Sequence changes in a nanobody designed against a pyridoxamine 5'-phosphate oxidase N-terminal domain-containing protein

The target is a bacterial pyridoxamine 5'-phosphate oxidase N-terminal domain-containing protein.

Target sequence: MTAKLKKEIFAYFKQTQPVYLATNDGNEPRVRPVTLIWFEEKFWIATGSSDAKVKQLFSNDNIEFCLPIKDDKNMGYIRGAGIAEIMEDLVTRTKIADNIEFIKHFWQDPSDPDFVLLHIDLQEIEYLPIGQMLATRMKI

Starting nanobody, numbered sequentially along the chain: QVQLQESGGGLVQAGGSLRLSCVASGRLPDNAKNVWFRQAPGKERKFVAAIVLGRTKYAESVKGRFTISRDNAKNTVHLQMNSLKPEDTAVYYCHSGRPEPPEEYWGKGTQVTVSS

This is the structural model for those sequences.
Amino acid sequence: MTAKLKKEIFAYFKQTQPVYLATNDGNEPRVRPVTLIWFEEKFWIATGSSDAKVKQLFSNDNIEFCLPIKDDKNMGYIRGAGIAEIMEDLVTRTKIADNIEFIKHFWQDPSDPDFVLLHIDLQEIEYLPIGQMLATRMKI
Amino acid sequence: QVQLQESGGGLVQAGGSLRLSCVASGRLPDNAKNVWFRQAPGKERKFVAAIVLGRTKYAESVKGRFTISRDNAKNTVHLQMNSLKPEDTAVYYCHSGRPEPPEEYWGKGTQVTVSS
């Protein structure tokens, strides 16, 4: 992936934004909206421990997220595929919770067992620029 | 758009009680987390109490004195505040939402003033 193309793609990621996350439930795909966090050049997701995706990720940690992008007339997307890792260390959990405002609205203590922090080890990007007919898929 | 409205604030002597209410203008999801926060003048907004699907949590400073509850039929969340201290003086804000999808609603706040 060229430096210019990487800069173009990564300009779409905000510190927080909604994306659609796909996980695996045996042979069945599951998808739901989540908040994708972009912080310190890494992707994170904060979720609840009782959420079905957490159990699914223990069995199969392969994921893909889809970020729709658009202007007034046309659409595109960024799809990120990779591995979701559950982060258990308190230092990382505290750093993310202290810097990502919405987390403390739902989990006030970074050691809360209901607070699950995922790190997304991104392996591939598929990018359909707004208004284009063809997507490009690139390994990271 | 859902709106939250707090009521029940006011002036009370230390050791007294108040009951705050938060009414939603529309139906909230059953699994929405409802949280009371408070903000003293010049300070950061701080967590007070939360309820989700009948489970409750409290800030250490209010445990044993405050009780959060939810009346799903009336779309209302309550905060019963007993044994009030001057340190409880703040604007109390009602919050409701889910982190996934990210949805958050805030009330405009209700003033609680506890005199010594």

All structures and outcomes described here are computed predictions, and none comes from an experiment.

The G97S/E100N variant probably binds far less strongly than the starting nanobody, which serves as the parent sequence. In the parent's CDR3 loop, G97 grazes target F106, while binder E100 forms a salt bridge with target K53 and both packs against and hydrogen-bonds to target T47. Asparagine lacks the charge for that bridge, but the variant cannot be placed reliably on the target, and either swap could be responsible. Neither is kept.

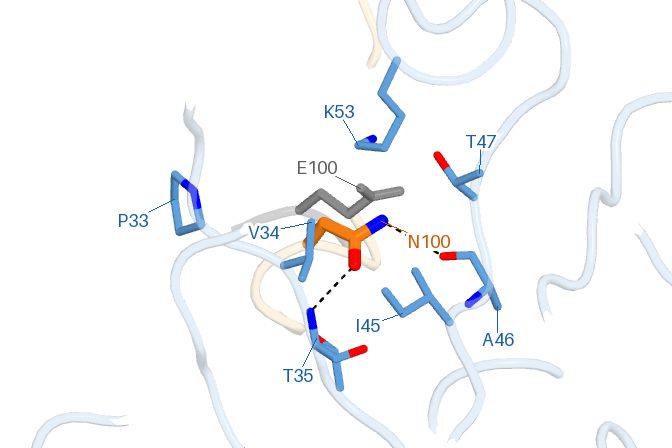
Close-up of E100N with target V34, T47 and K53, showing the old side chain in gray, the new one in orange and target residues in blue. Here and below, any dashes link polar atoms that lie close in one sampled model; the text goes by what most predictions agree on, which may be fewer bonds.

The predicted outcome of R98I/E100I for engagement of the target is a large loss. Binder R98, also in CDR3, makes only marginal contact with target F106. Isoleucine at binder position 100 can supply neither the hydrogen bond nor the charge of glutamate, a plausible cause, although the design yields no dependable complex to inspect. The parent sequence stands.

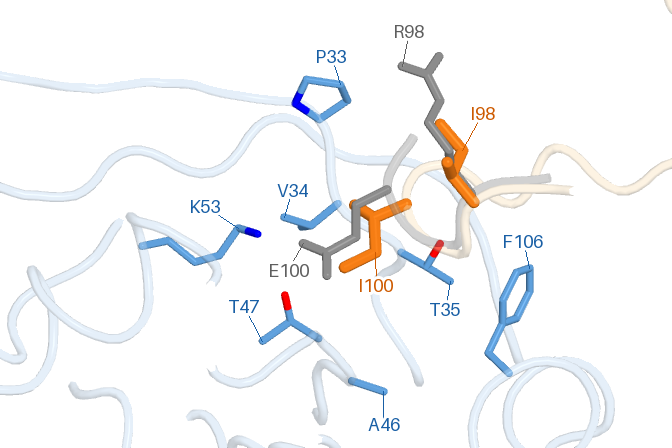
Close-up of R98I/E100I with target T47, K53 and F106.

If E100L/P102Y is introduced into the binder, binding is expected to weaken greatly. Leucine removes the charge facing target K53, and tyrosine puts a large ring in place of binder P102, a CDR3 residue that skims target P18, V34 and T35. No convincing bound arrangement emerges, so lost charge cannot be distinguished from added bulk. Both swaps are dropped.

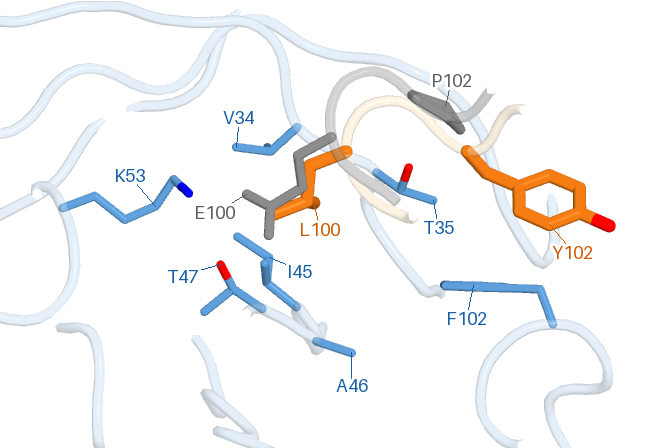
Close-up of E100L/P102Y with target T35, T47, K53 and F102.

With P102L, the modelled association of the binder with the target improves greatly. Where proline only skims the surface, binder L102 packs against target T35, F102 and F106 and makes a backbone hydrogen bond to that threonine. Nearby, binder P99 gains contact with target F102. Leucine offers a nonpolar side chain suited to the two aromatic rings, along with the backbone NH and flexibility that proline lacks, and any of these may help the loop settle. This design becomes the parent sequence.

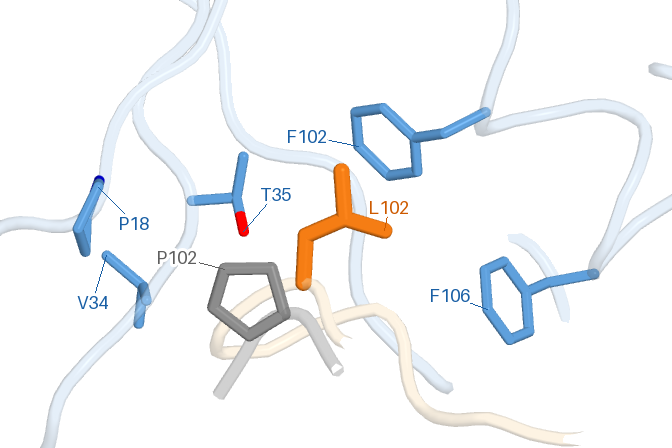
Close-up of P102L with target P18, V34, T35, F102 and F106.

N31D/V52S/R98I on the binder moves predicted binding up relative to the parent sequence. Binder positions 31 in CDR1 and 52 in CDR2 have no lasting contact with the target before or after, and I98 brushes target F106 just as arginine does. Binder E104 even loses its packing against target H105 and F106. The contacts do not explain the gain, and no single swap can be credited. All three are carried forward.

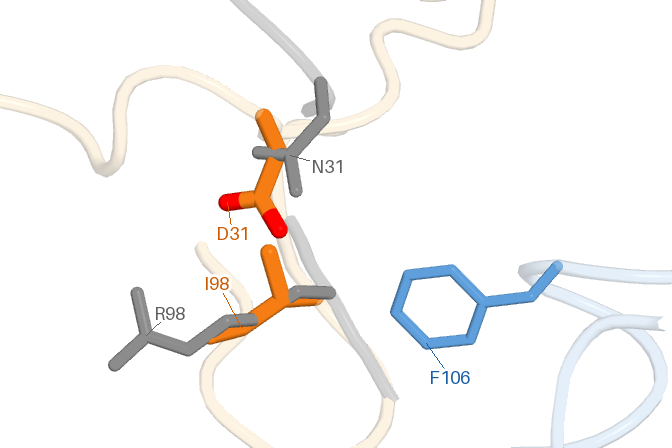
Close-up of R98I and N31D with target F106.

With S52V/I98R/L102P in place, predicted binding falls sharply. These reversions leave N31D as the only difference from the start. Binder position 52 stays clear of the target and position 98 stays marginal, but the restored proline gives up leucine's hydrogen bond and its packing with target T35, F102 and F106, resting on target P18 instead. That is the likeliest cause, and renewed packing of binder E104 against target H105 and F106 does not compensate. The parent sequence is retained.

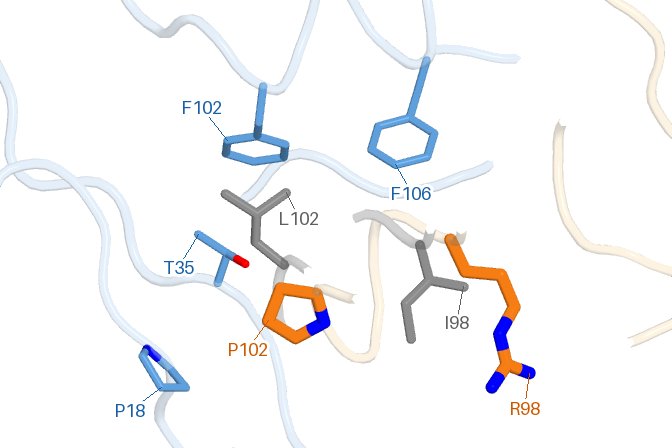
Close-up of L102P and I98R with target P18, T35, F102 and F106.

The G97E/P99T variant is predicted to bind far less strongly. In the parent sequence, binder P99 lies against target F102, F106 and W107 and makes a backbone hydrogen bond to target T35. Threonine is more polar and less constrained than proline, while glutamate at binder position 97 brings charge near target F106. Either could disturb the fit to this aromatic patch, but the new contacts cannot be assigned, and the design is set aside.

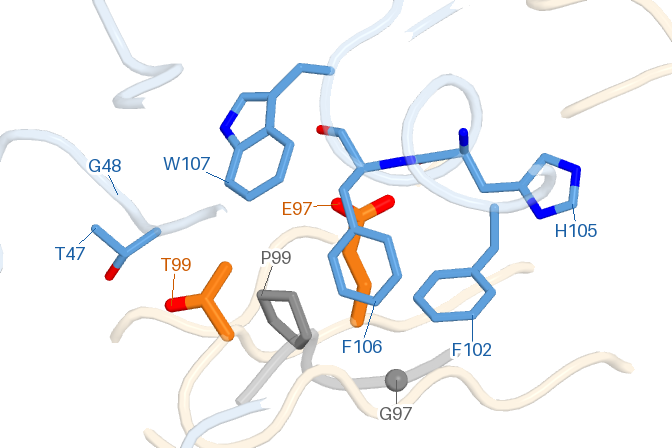
Close-up of G97E/P99T with target F102, H105, F106 and W107.

For G97L/E104K, the computed outcome is a large loss of target engagement. Leucine adds bulk where binder G97 approaches target F106, and lysine reverses the charge of binder E104, the CDR3 residue that hydrogen-bonds to target H105. The binder again has no well-defined placement. Serine, glutamate and leucine at position 97 all share this result, hinting that the loop needs glycine, though each comes with a second swap. The parent sequence is unchanged.

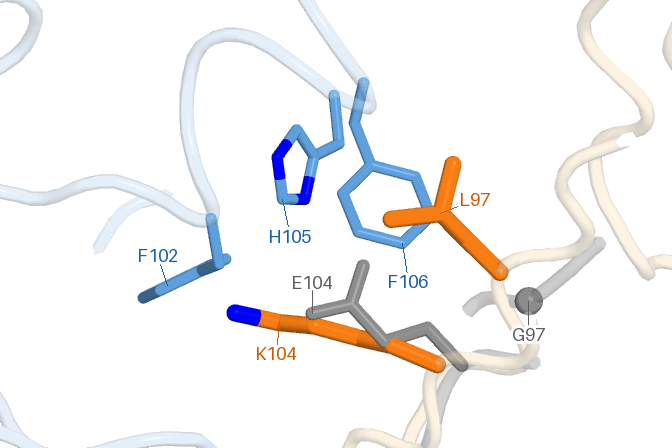
Close-up of G97L/E104K, laid onto the earlier design's pose, with target F102, H105 and F106.

If K33W/P99I is introduced, binding to the target is expected to weaken. Binder K33 in CDR1 hydrogen-bonds to the backbone of target F106, whereas tryptophan keeps only the packing against that residue. Binder I99 still meets target F106 and W107 but loses target F102 and the hydrogen bond to target T35. Binder E100 also stops packing against target T47, and binder L102 lets go of target T35, suggesting a wider shift of CDR3. Neither swap is adopted.

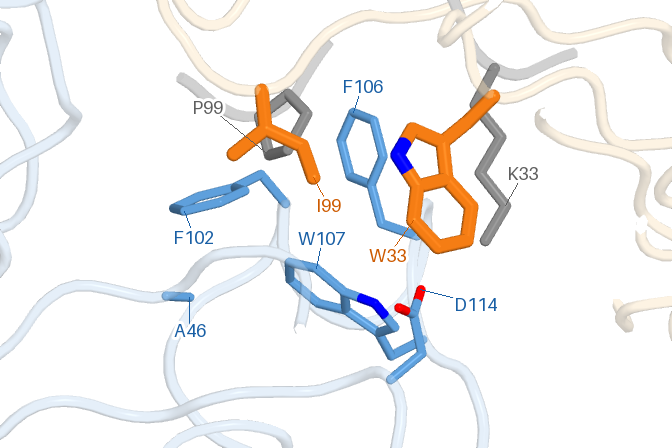
Close-up of K33W/P99I with target F102, F106 and W107.

V35S/K57R/E100M on the binder brings predicted binding down from that of the parent sequence. Serine loses the faint contacts of binder V35, in CDR1, with target H105 and Q108. In CDR2, arginine preserves the salt bridges of K57 to target D112 and D114. Binder M100 packs against target V34, I45, T47 and K53 and removes a negative charge from beside target D51, but it forfeits glutamate's hydrogen bond and salt bridge. Those polar contacts may be worth more than the added packing, although the other swaps could contribute. The design is dropped.

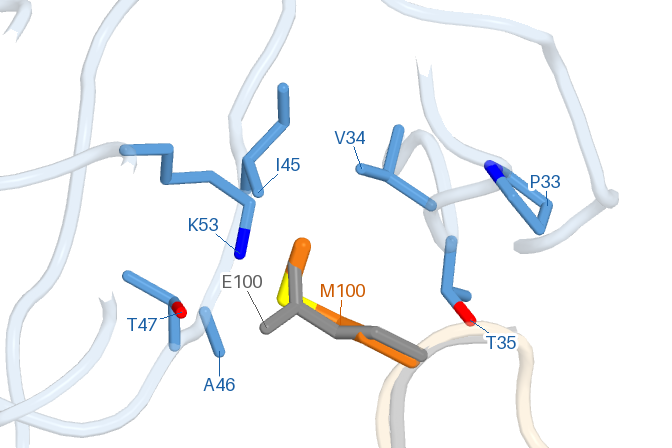
Close-up of E100M with target V34, I45, T47 and K53.

With H95T in place, modelled binding falls steeply. Binder H95, at the base of CDR3, packs against target H105 and F106, whereas threonine makes no persistent contact with the target. Binder E104 picks up packing with target H105, which does not make up the difference. This lone swap ties the loss to position 95, probably because the shorter side chain cannot reach the two rings. Histidine stays.

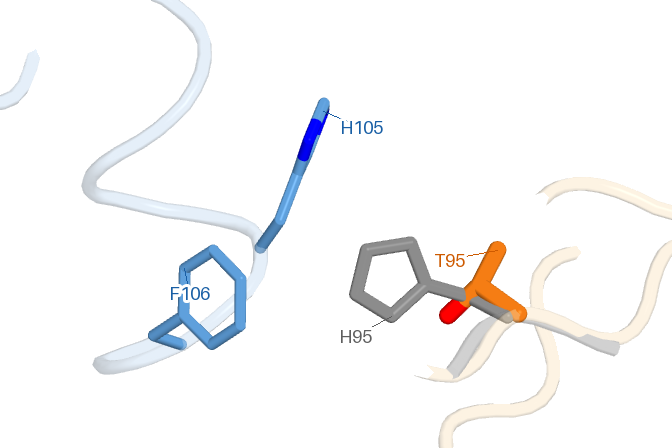
Close-up of H95T with target H105 and F106.

The P99L/L102T/E104Y variant is expected to bind much less strongly. Binder L99 keeps the aromatic contacts and reaches target T47 but loses the backbone hydrogen bond to target T35. Binder T102 hydrogen-bonds to that threonine yet packs only against target F102, and binder Y104 replaces a hydrogen bond to target H105 with packing. Elsewhere, binder H95 gains a hydrogen bond to target H105, while binder F37, H95 and E100 lose packing with target H105, F106 and T47, respectively. The changes are too widespread to assign to one swap, and none is kept.

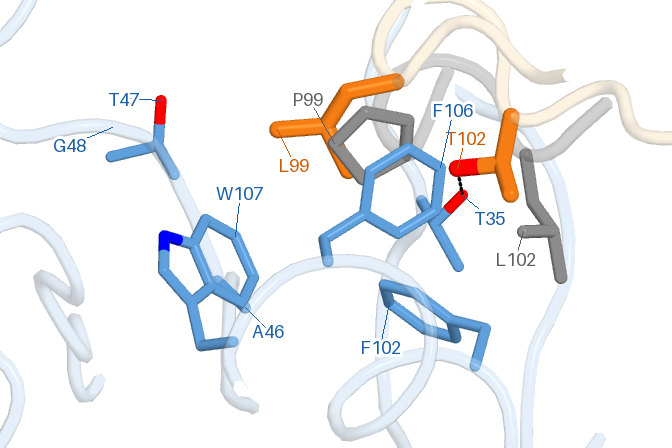
Close-up of P99L and L102T with target T35, T47, F102, F106 and W107.

The predicted outcome of P99V/L102W is a large loss of engagement. Like isoleucine, valine at binder position 99 holds target F106 and W107 but loses target F102 and the hydrogen bond to target T35. Binder W102 reproduces leucine's contacts despite its size, and binder E104 gains packing with target H105. Proline may be needed to shape the loop, though the bulky tryptophan could also be at fault. The parent sequence remains.

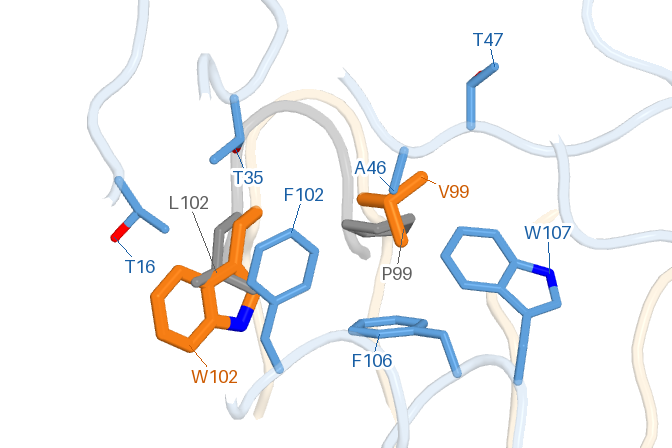
Close-up of P99V/L102W with target T35, F102, F106 and W107.

If L102E is introduced alone, binding is predicted to weaken severely. The backbone hydrogen bond to target T35 survives, as does contact with target F102, but this residue no longer packs against target T35 or F106. Binder E104 regains packing with target H105 and F106. The backbone bond therefore seems insufficient by itself, and a carboxylate is probably costly to remove from water beside nonpolar rings. Leucine is retained.

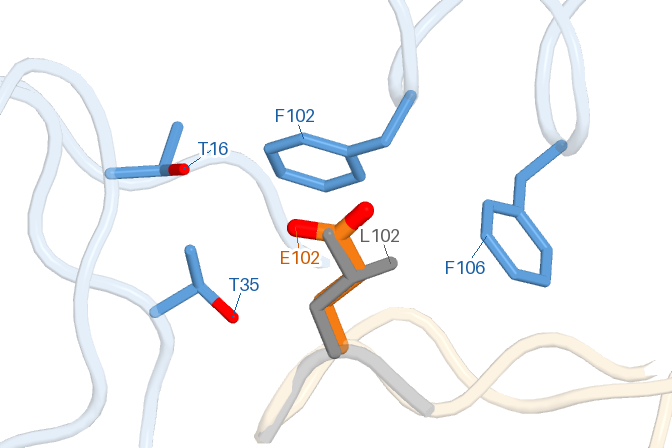
Close-up of L102E with target T16, T35, F102 and F106.

With K33Y/L102I/E104N, the modelled association deteriorates greatly. Tyrosine replaces the lysine that bonds to the backbone of target F106, isoleucine moves the branch point of the side chain facing target F102, and asparagine shortens and neutralizes the partner of target H105. The resulting complex is too uncertain to show which change matters most, and all three are discarded.

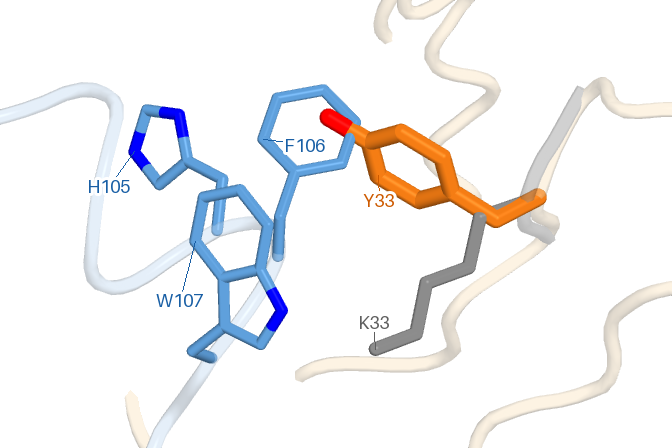
Close-up of K33Y, with the variant laid onto the earlier design's pose, beside target H105, F106 and W107.

V35T/L53S on the binder takes predicted binding up from that of the parent sequence. Binder V35 lightly touches target H105 and Q108, and the similarly sized threonine touches only the histidine, still lightly. Binder position 53 in CDR2 has no sustained target contact as leucine or serine. Both swaps add polarity, but the contacts offer no explanation for the improvement. The pair is carried into the new parent sequence.

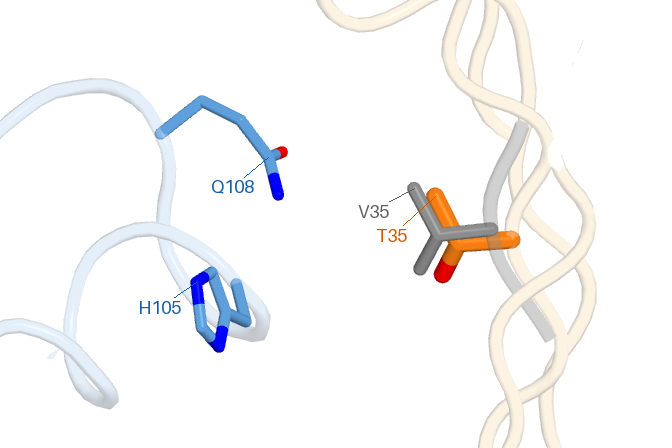
Close-up of binder V35T with target H105 and Q108.

With L102F in place, computed binding falls sharply. The binder's new phenylalanine keeps the backbone hydrogen bond to target T35 and the packing against target T35, F102 and F106, so the contacts do not account for the loss. A larger, rigid ring may touch the same partners while fitting them less well than leucine. The swap is not kept.

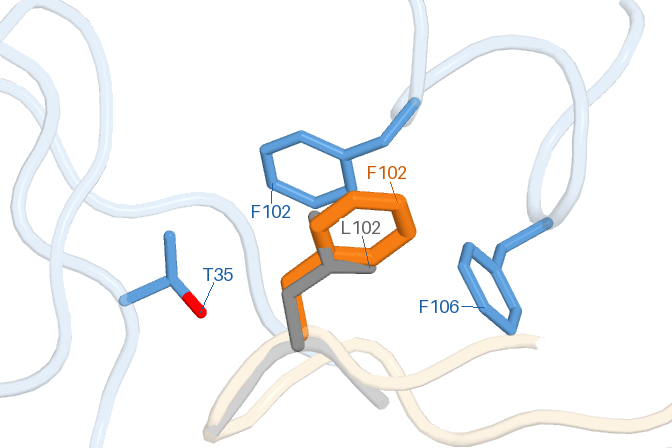
Close-up of binder L102F with target T35, F102 and F106.

The I98F/L102F variant is predicted to bind far less strongly than the parent sequence. Binder F98 only grazes target F106, as isoleucine does, and phenylalanine at binder position 102 again keeps leucine's partners. Since L102F alone produces a large loss, it probably accounts for this one, with no rescue from I98F. Both are dropped.

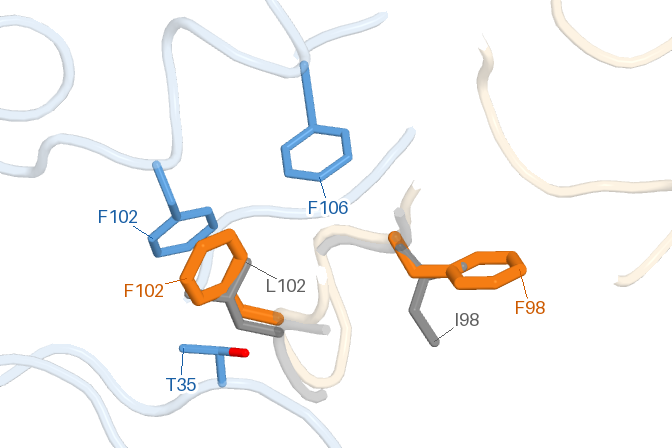
Close-up of binder I98F/L102F with target T35, F102 and F106.

The best design overall is N31D/V35T/V52S/L53S/R98I/P102L. It is predicted to bind far better than the starting nanobody, and its interface is modelled with confidence.

Final sequence: QVQLQESGGGLVQAGGSLRLSCVASGRLPDDAKNTWFRQAPGKERKFVAAISSGRTKYAESVKGRFTISRDNAKNTVHLQMNSLKPEDTAVYYCHSGIPEPLEEYWGKGTQVTVSS

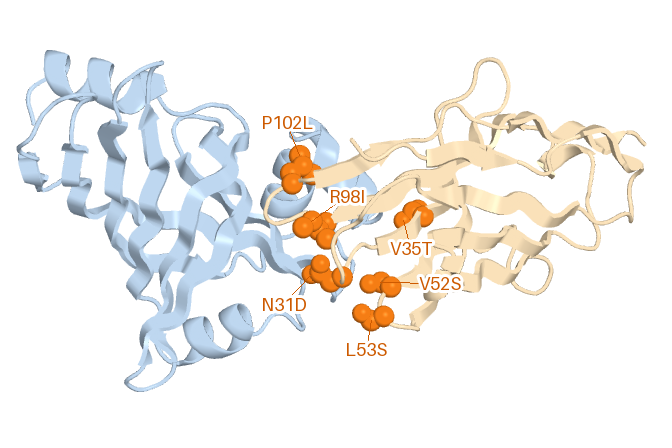
The whole final complex, with the target in pale blue, the binder in pale orange and the side chains that differ from the start as orange spheres.

The predictions favor a binder whose CDR3 lays compact nonpolar side chains against target F102, F106 and W107 while making backbone hydrogen bonds to target T35. Leucine at binder position 102 is the clearest preference, since proline, glutamate and phenylalanine each fare far worse in direct comparisons. Histidine at binder position 95, against target F106, is also strongly favored over threonine. Designs with several swaps give less direct support for binder P99 on the aromatic patch, G97 beside it, and E100 as the acidic partner of target T47 and K53, despite the nearby target D51.

Around this core, the favored design keeps hydrogen bonds from binder K33 to the target F106 backbone and from binder E104 to target H105, plus a salt bridge from binder K57 to target D112. In the binder framework, F37 and W106 rest against target H105, and F47 against target Q108. The remaining adopted swaps, mostly toward polar residues, help as groups while making little or no contact. The predictions argue against removing the charge at binder position 100, replacing G97 or P99, shortening H95, or putting charge or aromatic bulk in place of L102.